# Mutating an antibody Fv against a Tannerella DUF1499 domain-containing protein

Target sequence: MAFIRNDIATGDMFRHVYGGMTKSELDDRAAQLLSAWGYKSVADKGSGSMIYEKGNRVARLLLGALVKYFKVSVTTSVSPSDEVICEVRTESSGMSGGLIGMNQVKTEMGNLNAAFRDF

Starting Fv, with heavy (HC) and light (LC) chains each numbered sequentially: VH: QVQLVQSGAEVKKPGASVKVSCKVSGYGSTPYAVHWVRQAPGKGLEWMGGFVTGSDITIYAQKFQGRVTMTEDTSTDTAYMELSSLRSEDTAVYYCATNSVEGYGTKYEEPWGQGTLVTVSS VL: QSVVTQPPSVSAAPGQKVTISCSGSSSNIGFAGVSWYQQLPGTAPKLLIYDDSSRPSGIPDRFSGSKSGTSATLGITGLQTGDEADYYCGTVEESNYEIVFGGGTKLTVL

Here is the predicted structure of the unmutated complex.
Amino acid sequence: MAFIRNDIATGDMFRHVYGGMTKSELDDRAAQLLSAWGYKSVADKGSGSMIYEKGNRVARLLLGALVKYFKVSVTTSVSPSDEVICEVRTESSGMSGGLIGMNQVKTEMGNLNAAFRDF
Amino acid sequence: QVQLVQSGAEVKKPGASVKVSCKVSGYGSTPYAVHWVRQAPGKGLEWMGGFVTGSDITIYAQKFQGRVTMTEDTSTDTAYMELSSLRSEDTAVYYCATNSVEGYGTKYEEPWGQGTLVTVSS
Amino acid sequence: QSVVTQPPSVSAAPGQKVTISCSGSSSNIGFAGVSWYQQLPGTAPKLLIYDDSSRPSGIPDRFSGSKSGTSATLGITGLQTGDEADYYCGTVEESNYEIVFGGGTKLTVL
Repeated sequence: MAFIRNDIATGDMFRHVYGGMTKSELDDRAAQLLSAWGYKSVADKGSGSMIYEKGNRVARLLLGALVKYFKVSVTTSVSPSDEVICEVRTESSGMSGGLIGMNQVKTEMGNLNAAFRDF
Repeated sequence: QVQLVQSGAEVKKPGASVKVSCKVSGYGSTPYAVHWVRQAPGKGLEWMGGFVTGSDITIYAQKFQGRVTMTEDTSTDTAYMELSSLRSEDTAVYYCATNSVEGYGTKYEEPWGQGTLVTVSS
Repeated sequence: QSVVTQPPSVSAAPGQKVTISCSGSSSNIGFAGVSWYQQLPGTAPKLLIYDDSSRPSGIPDRFSGSKSGTSATLGITGLQTGDEADYYCGTVEESNYEIVFGGGTKLTVL
């Protein structure tokens, strides 16, 4: 069983802890899941952090509530006890839309949290 | 409170152009999107295009590409839609509508202007 | 012809409920959110529902929206004579990011 616990969950981030899995295996599973959900990697921030983007930011700016746009960071690390920590957090730029944007982000983060648990 | 006030009705001949204005108040310095939607008499709504104020972001509906131009005067908060090579089929009420670009409001709203009747007849 | 279809008319008595459908495809309703607009006679359209089911301020909860697959539904309960209007759904076509409206539905309150 890879998933151990969900340390933190808010509307804009979650953190999971995994055992029996390497950081490389977790990174691969996260990338595969995000790709299947329509995300594309757009930046490597270093230190185990990768930025993913879903949707079209230009379309979001023009079309507002009719289209969705998400940008998330996935940060992975290995704990001193050889557990793998995965933190997924929204990047605020380009996602703002008042209450609409906040609700859409909250829903997407909840869906990602649930899906990441099944690793 | 956001308000949109459009220019008055126009009568045009086929082949002419029309430029409809939409004065927007209530956003202050906050960017917003402007959309133009028309409605022929007894017909439904037809999106013509839109743009984001203070940016290069503009999309024209393919049906109007080459005939429509959407511009703004940021000093007066006035949006313009110009439609050229007018035909009788362009007879319609032309609406402007706006939406917030970023999370600057507490609730999502899409205010609409009152509409501008453009009649094309010989 | 709209690629997003609505029934041309619906009717019901005051106090009753009615639904208005909006049918599209995976490239529009299945891709993007759905908005609903009310157009009272002689007036501009007014937003009733956005993002499938959300209401702007001032829209009473007897107006509701939902989406399933490539279809969306506007529900109106407690019908009033003032609800007599044309109703439009709107969405986005994926291929060109154009807004597409349904053909409109005339609601008559008998």

All structures and binding outcomes here were predicted from modeled complexes, not measured.

1. LC Y97W changed a CDR-L3 tyrosine that packed on target N56, A59 and L63. It yielded a binder predicted to grip the target more firmly than the starting Fv, and this became the parent sequence. The tryptophan exchanged L63 for V58, while HC N99 gained a hydrogen bond to the target's L62 backbone. The broader ring probably covered this helical surface better.

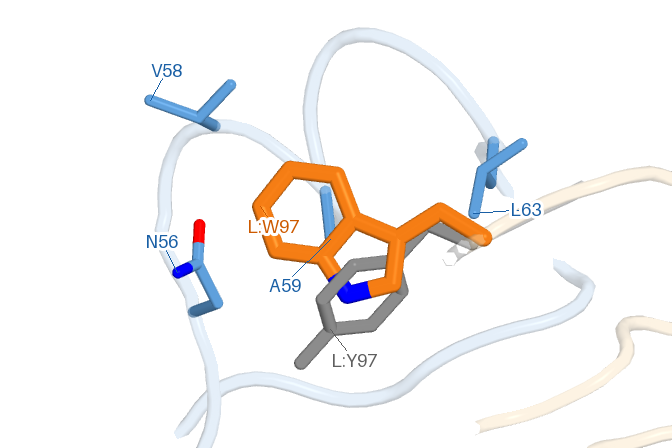
LC Y97W beside target N56, V58, A59 and L63, with the old side chain gray, the new one orange and the target blue. Each close-up shows one of several predicted models, with close polar atoms joined by dashes; the text goes by what most predictions agree on, which may be fewer bonds.

2. LC A32E, G90R and T91D put charges at three positions that grazed target L66. This candidate was predicted to engage the target far less strongly than the parent sequence. No reliable pose emerged. Crowding charged side chains around a leucine was plausibly costly, though no mutation could be singled out.

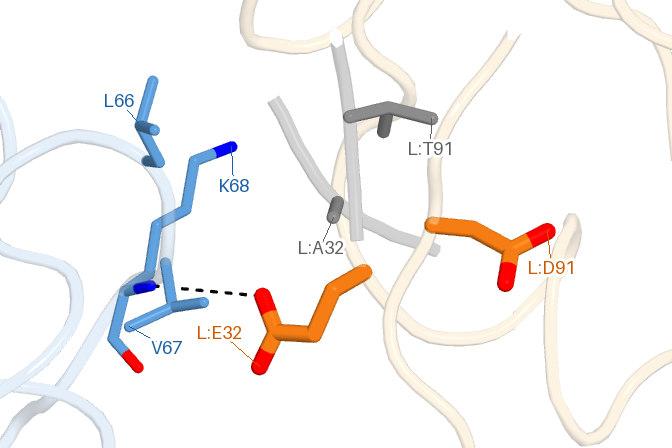
LC A32E and T91D near target L66, V67 and K68.

3. HC V52I enlarged a CDR-H2 residue resting on target L61 and L62, while LC A32G trimmed one that skimmed target L66. The pair was a predicted affinity-enhancing change and was carried forward. Both positions kept their partners, LC D51 gained packing on target Q104, and HC V101 lost target G97. Isoleucine may have fitted the leucines more snugly, but neither mutation was tested alone.

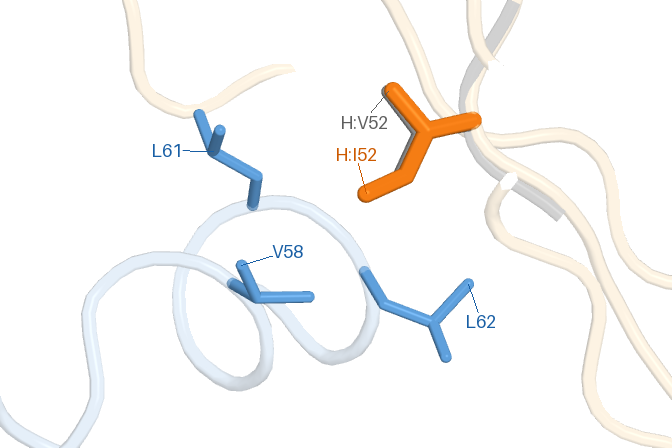
HC V52I with target V58, L61 and L62.

4. HC H35V replaced a histidine that packed on target L62 and hydrogen-bonded to its backbone. HC Y104L and LC F31L replaced rings that brushed target M95 and G97, and target V67, respectively. Carrying all three, the candidate was expected to bind far more weakly than the parent sequence, and it had no dependable pose. Valine cannot make the histidine's hydrogen bond, which was one possible cause.

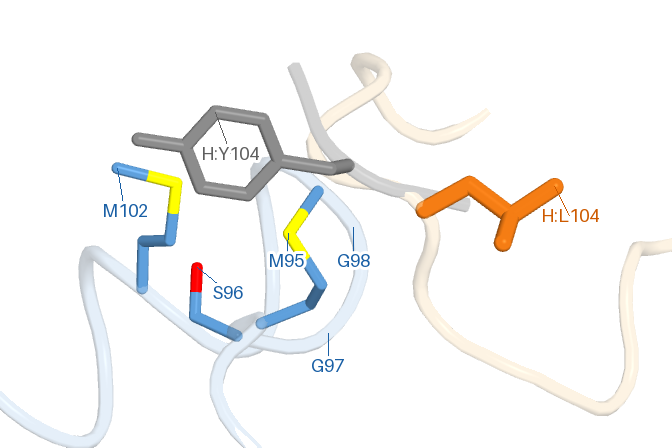
HC Y104L laid onto the parent pose, near target M95, G97 and G98.

5. LC F31Y added a hydroxyl to a CDR-L1 ring in slight contact with target V67. Per the model, it sharply lowered affinity. LC Y31 made a backbone hydrogen bond to target K68 and HC E102 formed a salt bridge with target R60, but HC V101 lost R60 and G64, and HC E102 lost L61. The new polar contacts apparently did not repay the lost CDR-H3 packing.

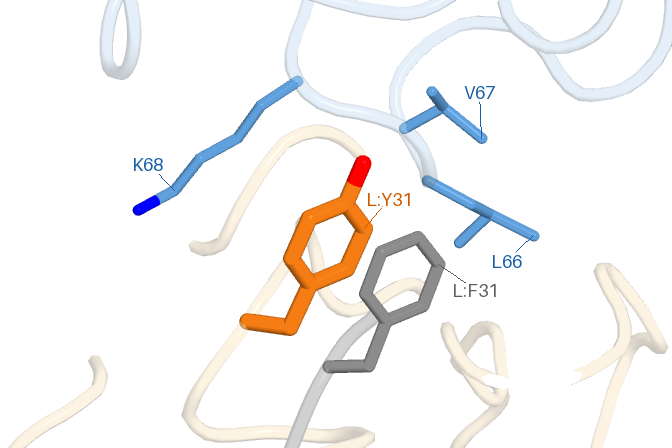
LC F31Y beside target L66, V67 and K68.

6. LC Y50M changed a framework tyrosine lying against target A65 and I100, and LC I99M changed a CDR-L3 isoleucine against target L63 and L66. The resulting binder had a much weaker predicted grip than the parent sequence. LC M50 kept only I100, LC M99 kept only L66, and LC W97 lost target V58. Thinner hydrophobic packing was a likely cause, but either methionine could have been responsible.

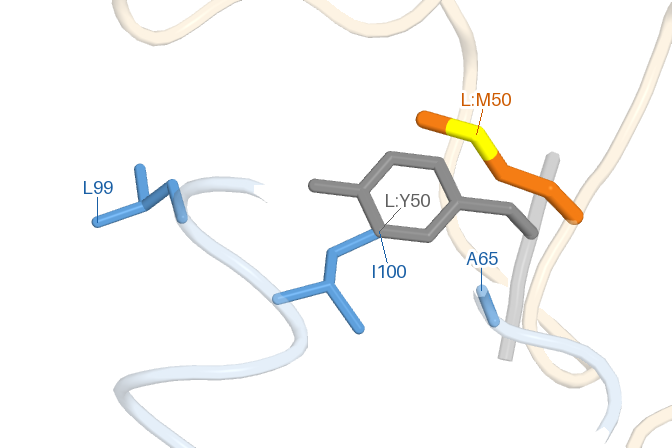
LC Y50M with target A65, L99 and I100.

7. HC A33I and LC V92I enlarged residues already packed on target leucines, L62 for the first and L63 and L66 for the second. The modeled candidate engaged the target far less strongly than the parent sequence and could not be placed confidently. At least one site may have lacked room for a larger side chain.

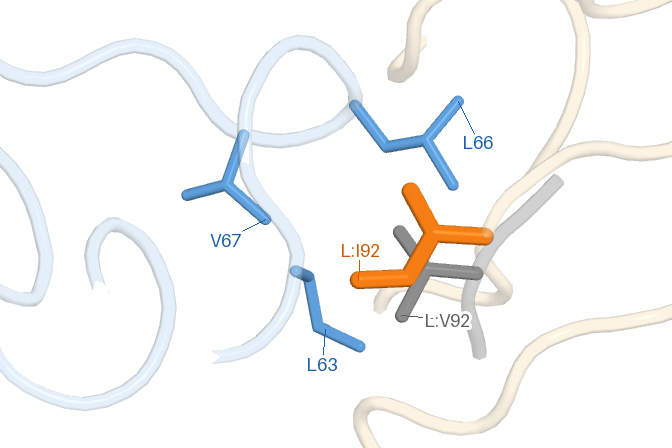
LC V92I near target L63, L66 and V67.

8. HC V101A shortened a valine packed on target R60, L61 and G64. It came with HC Y104F, at the ring grazing target M95 and G97, and LC Y50D, at the ring on target A65 and I100. Together they were a predicted affinity-reducing change. HC A101 made no stable contact, and both LC D50 and HC Y108 lost hold of target A65. The loss of nonpolar surface probably contributed.

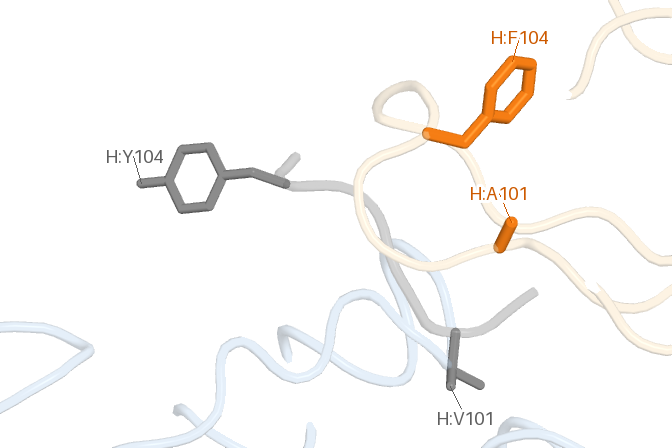
HC V101A and Y104F, with the parent laid onto the new pose and no target residue close enough to draw.

9. HC G103Y replaced a CDR-H3 glycine whose backbone hydrogen-bonded to that of target G98, and LC I99M again altered the contact with target L63 and L66. With both, the candidate was predicted to be a much weaker binder than the parent sequence. It had no trustworthy pose. The loop may have needed glycine's flexibility, although the methionine was also suspect.

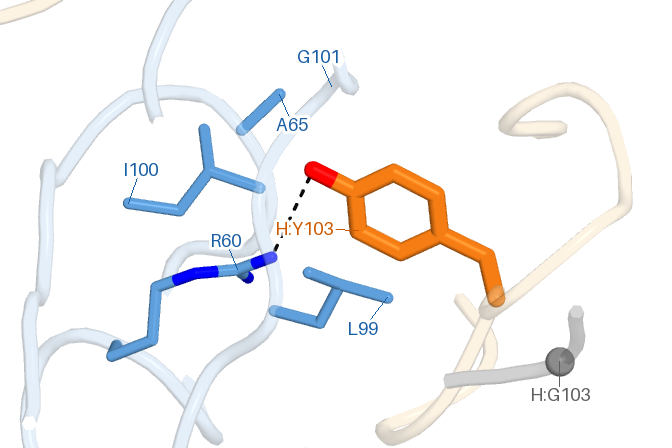
HC G103Y near target R60, A65, L99 and I100.

10. HC T106D and K107E changed residues at the fringe of target L99, while HC Y108P removed a tyrosine that packed on target A65 and I100 and hydrogen-bonded to the A65 backbone. The model indicated a steep drop in affinity. The proline retained only I100, and HC N99 and V101 also lost contacts, suggesting that CDR-H3 had been disturbed more widely.

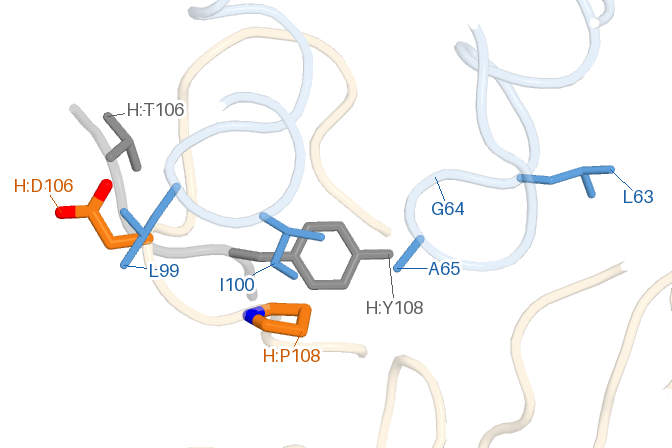
HC Y108P and T106D with target G64, A65, L99 and I100.

11. HC Y108F removed the hydroxyl from that same tyrosine, and LC V92F placed a ring where valine met target L63 and L66. These yielded a binder expected to hold the target far less firmly than the parent sequence. No convincing pose was found. A lost hydrogen bond to target A65, crowding at the leucines, or both could have been responsible.

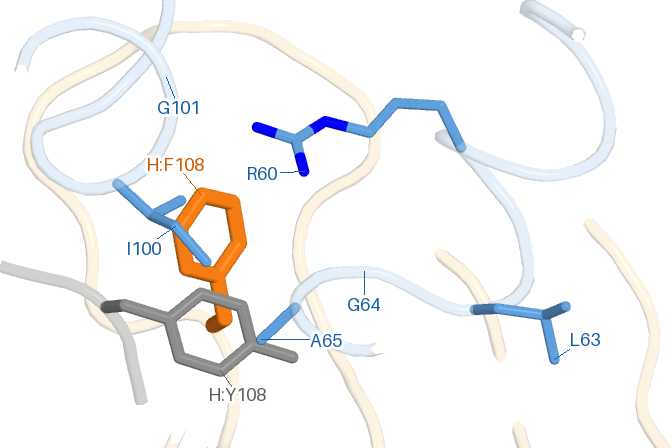
HC Y108F laid onto the parent pose, near target G64, A65 and I100.

12. HC N99T replaced the CDR-H3 asparagine that hydrogen-bonded to the target's L62 backbone. This candidate engaged the target much less strongly than the parent sequence in the prediction. Threonine only grazed L62, HC V101 lost target R60 and G64, and HC Y108 lost its hydrogen bond to target A65. The longer amide probably anchored the loop in a way threonine could not.

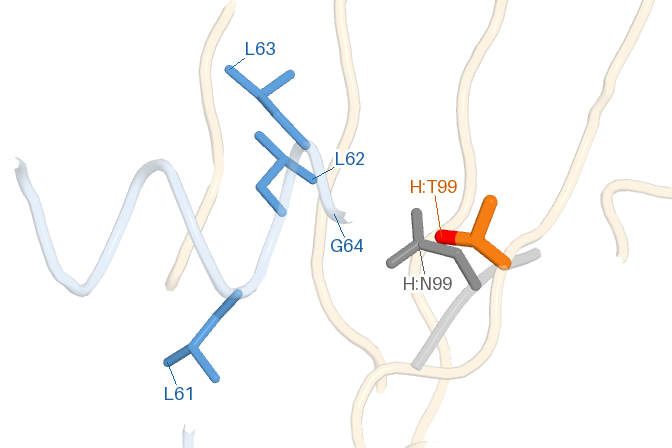
HC N99T beside target L61, L62, L63 and G64.

13. LC D51Y changed a CDR-L2 aspartate that packed on and hydrogen-bonded to target Q104. In the modeled complex, the change was affinity-reducing. Tyrosine kept a hydrogen bond to Q104 and added target A65, L66 and I100, but the pose shifted and HC A33 and N99 lost their L62 contacts. The bulky ring seemed to gain local packing at the heavy chain's expense.

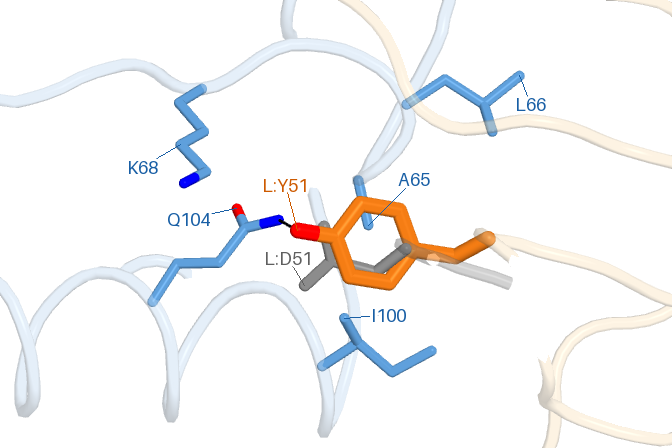
LC D51Y with target A65, L66, I100 and Q104.

14. HC F51L changed a residue skimming target L62, LC Y50M revisited the tyrosine on target A65 and I100, and LC S54D changed a serine with no lasting contact. Carrying these, the candidate was predicted to bind more strongly and became the parent sequence. LC M50 kept I100, LC D54 grazed target I100 and N103, and HC V101 regained a backbone hydrogen bond with target G97. These modest differences did not clearly explain the gain. Methionine was tolerated here, hinting that LC I99M had hurt candidate 6.

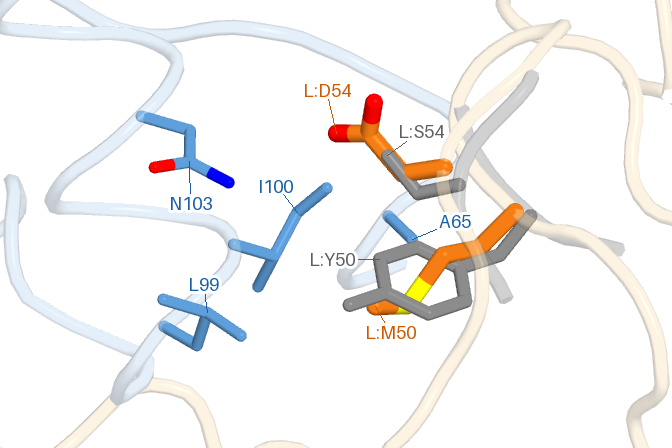
LC Y50M and S54D near target A65, L99, I100 and N103.

15. HC G103T replaced a glycine now just brushing target S96 and G98, and LC G32A restored the alanine beside target L66. According to the model, the pair greatly lowered affinity. HC T103 hydrogen-bonded to the backbones of target M95 and G98, but HC N99 lost its L62 bond and HC V101 lost R60 and G64. The branched threonine may have reshaped CDR-H3, though its effect was not isolated.

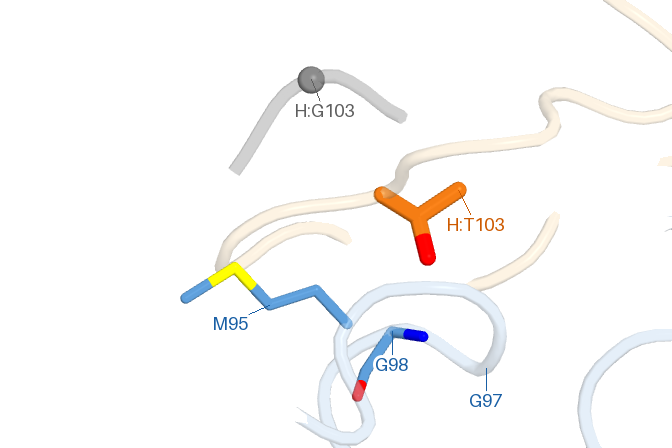
HC G103T near target M95, G97 and G98, with the parent laid onto the new pose.

16. HC L51F restored the ring near target L62, HC N99T again replaced the asparagine bonded to L62, and HC E102Y replaced a glutamate that salt-bridged target R57 and packed on L61. The predicted grip was far weaker than that of the parent sequence. HC Y102 packed on target L61 and M95 without the salt bridge, while HC T99 lost steady contact and HC V101 lost R60, L61 and G64. Given candidate 12, HC N99T alone might have sufficed.

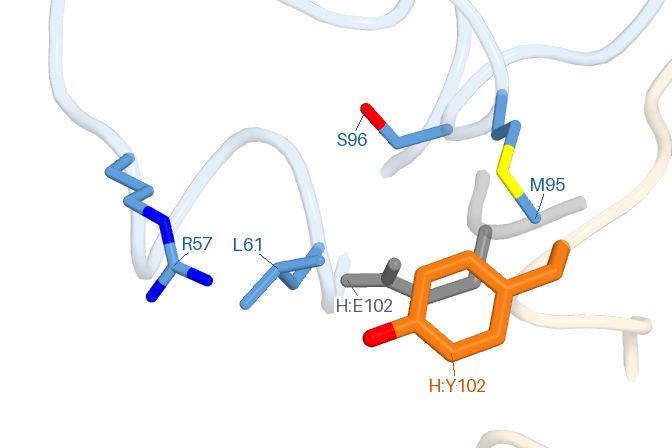
HC E102Y with target R57, L61, M95 and S96.

Candidate 14 was the best overall, combining HC F51L and V52I with LC A32G, Y50M, S54D and Y97W. Its predicted binding was far better than that of the starting Fv, although the modeled interface carried only moderate confidence.

Final sequence: VH: QVQLVQSGAEVKKPGASVKVSCKVSGYGSTPYAVHWVRQAPGKGLEWMGGLITGSDITIYAQKFQGRVTMTEDTSTDTAYMELSSLRSEDTAVYYCATNSVEGYGTKYEEPWGQGTLVTVSS VL: QSVVTQPPSVSAAPGQKVTISCSGSSSNIGFGGVSWYQQLPGTAPKLLIMDDSDRPSGIPDRFSGSKSGTSATLGITGLQTGDEADYYCGTVEESNWEIVFGGGTKLTVL

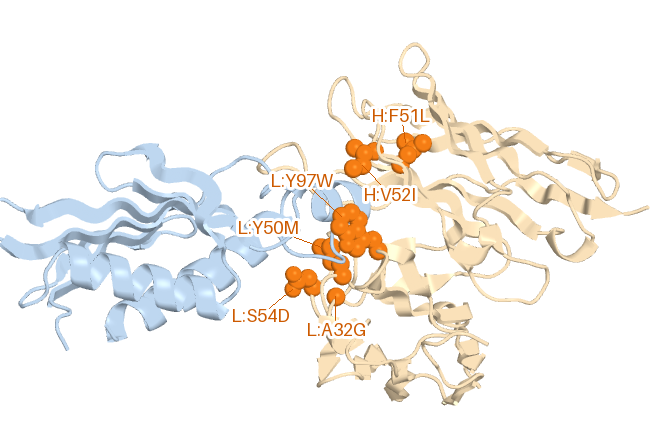
The final complex, with the target pale blue, the binder pale orange and side chains that differ from the start as orange spheres.

The predictions favored close-fitting nonpolar side chains around the target's leucine-rich stretch: HC A33, I52 and V101 at L61 and L62, and LC V92 and I99 at L63 and L66. They also favored a broad ring, LC W97, over target V58 and A59. Polar anchors accompanied this packing, with HC H35 and N99 bonding to the target's L62 backbone, HC Y108 to the A65 backbone, and LC D51 to Q104.

Single mutations argued against threonine at HC 99 and tyrosine at LC 31 or 51. Combined mutations suggested, less certainly, avoiding charges around target L66, extra bulk at HC 33 or LC 92, methionine at LC 99, and replacement of HC G103. New contacts were generally not predicted to help when they cost CDR-H3 its hold on target R60 through G64.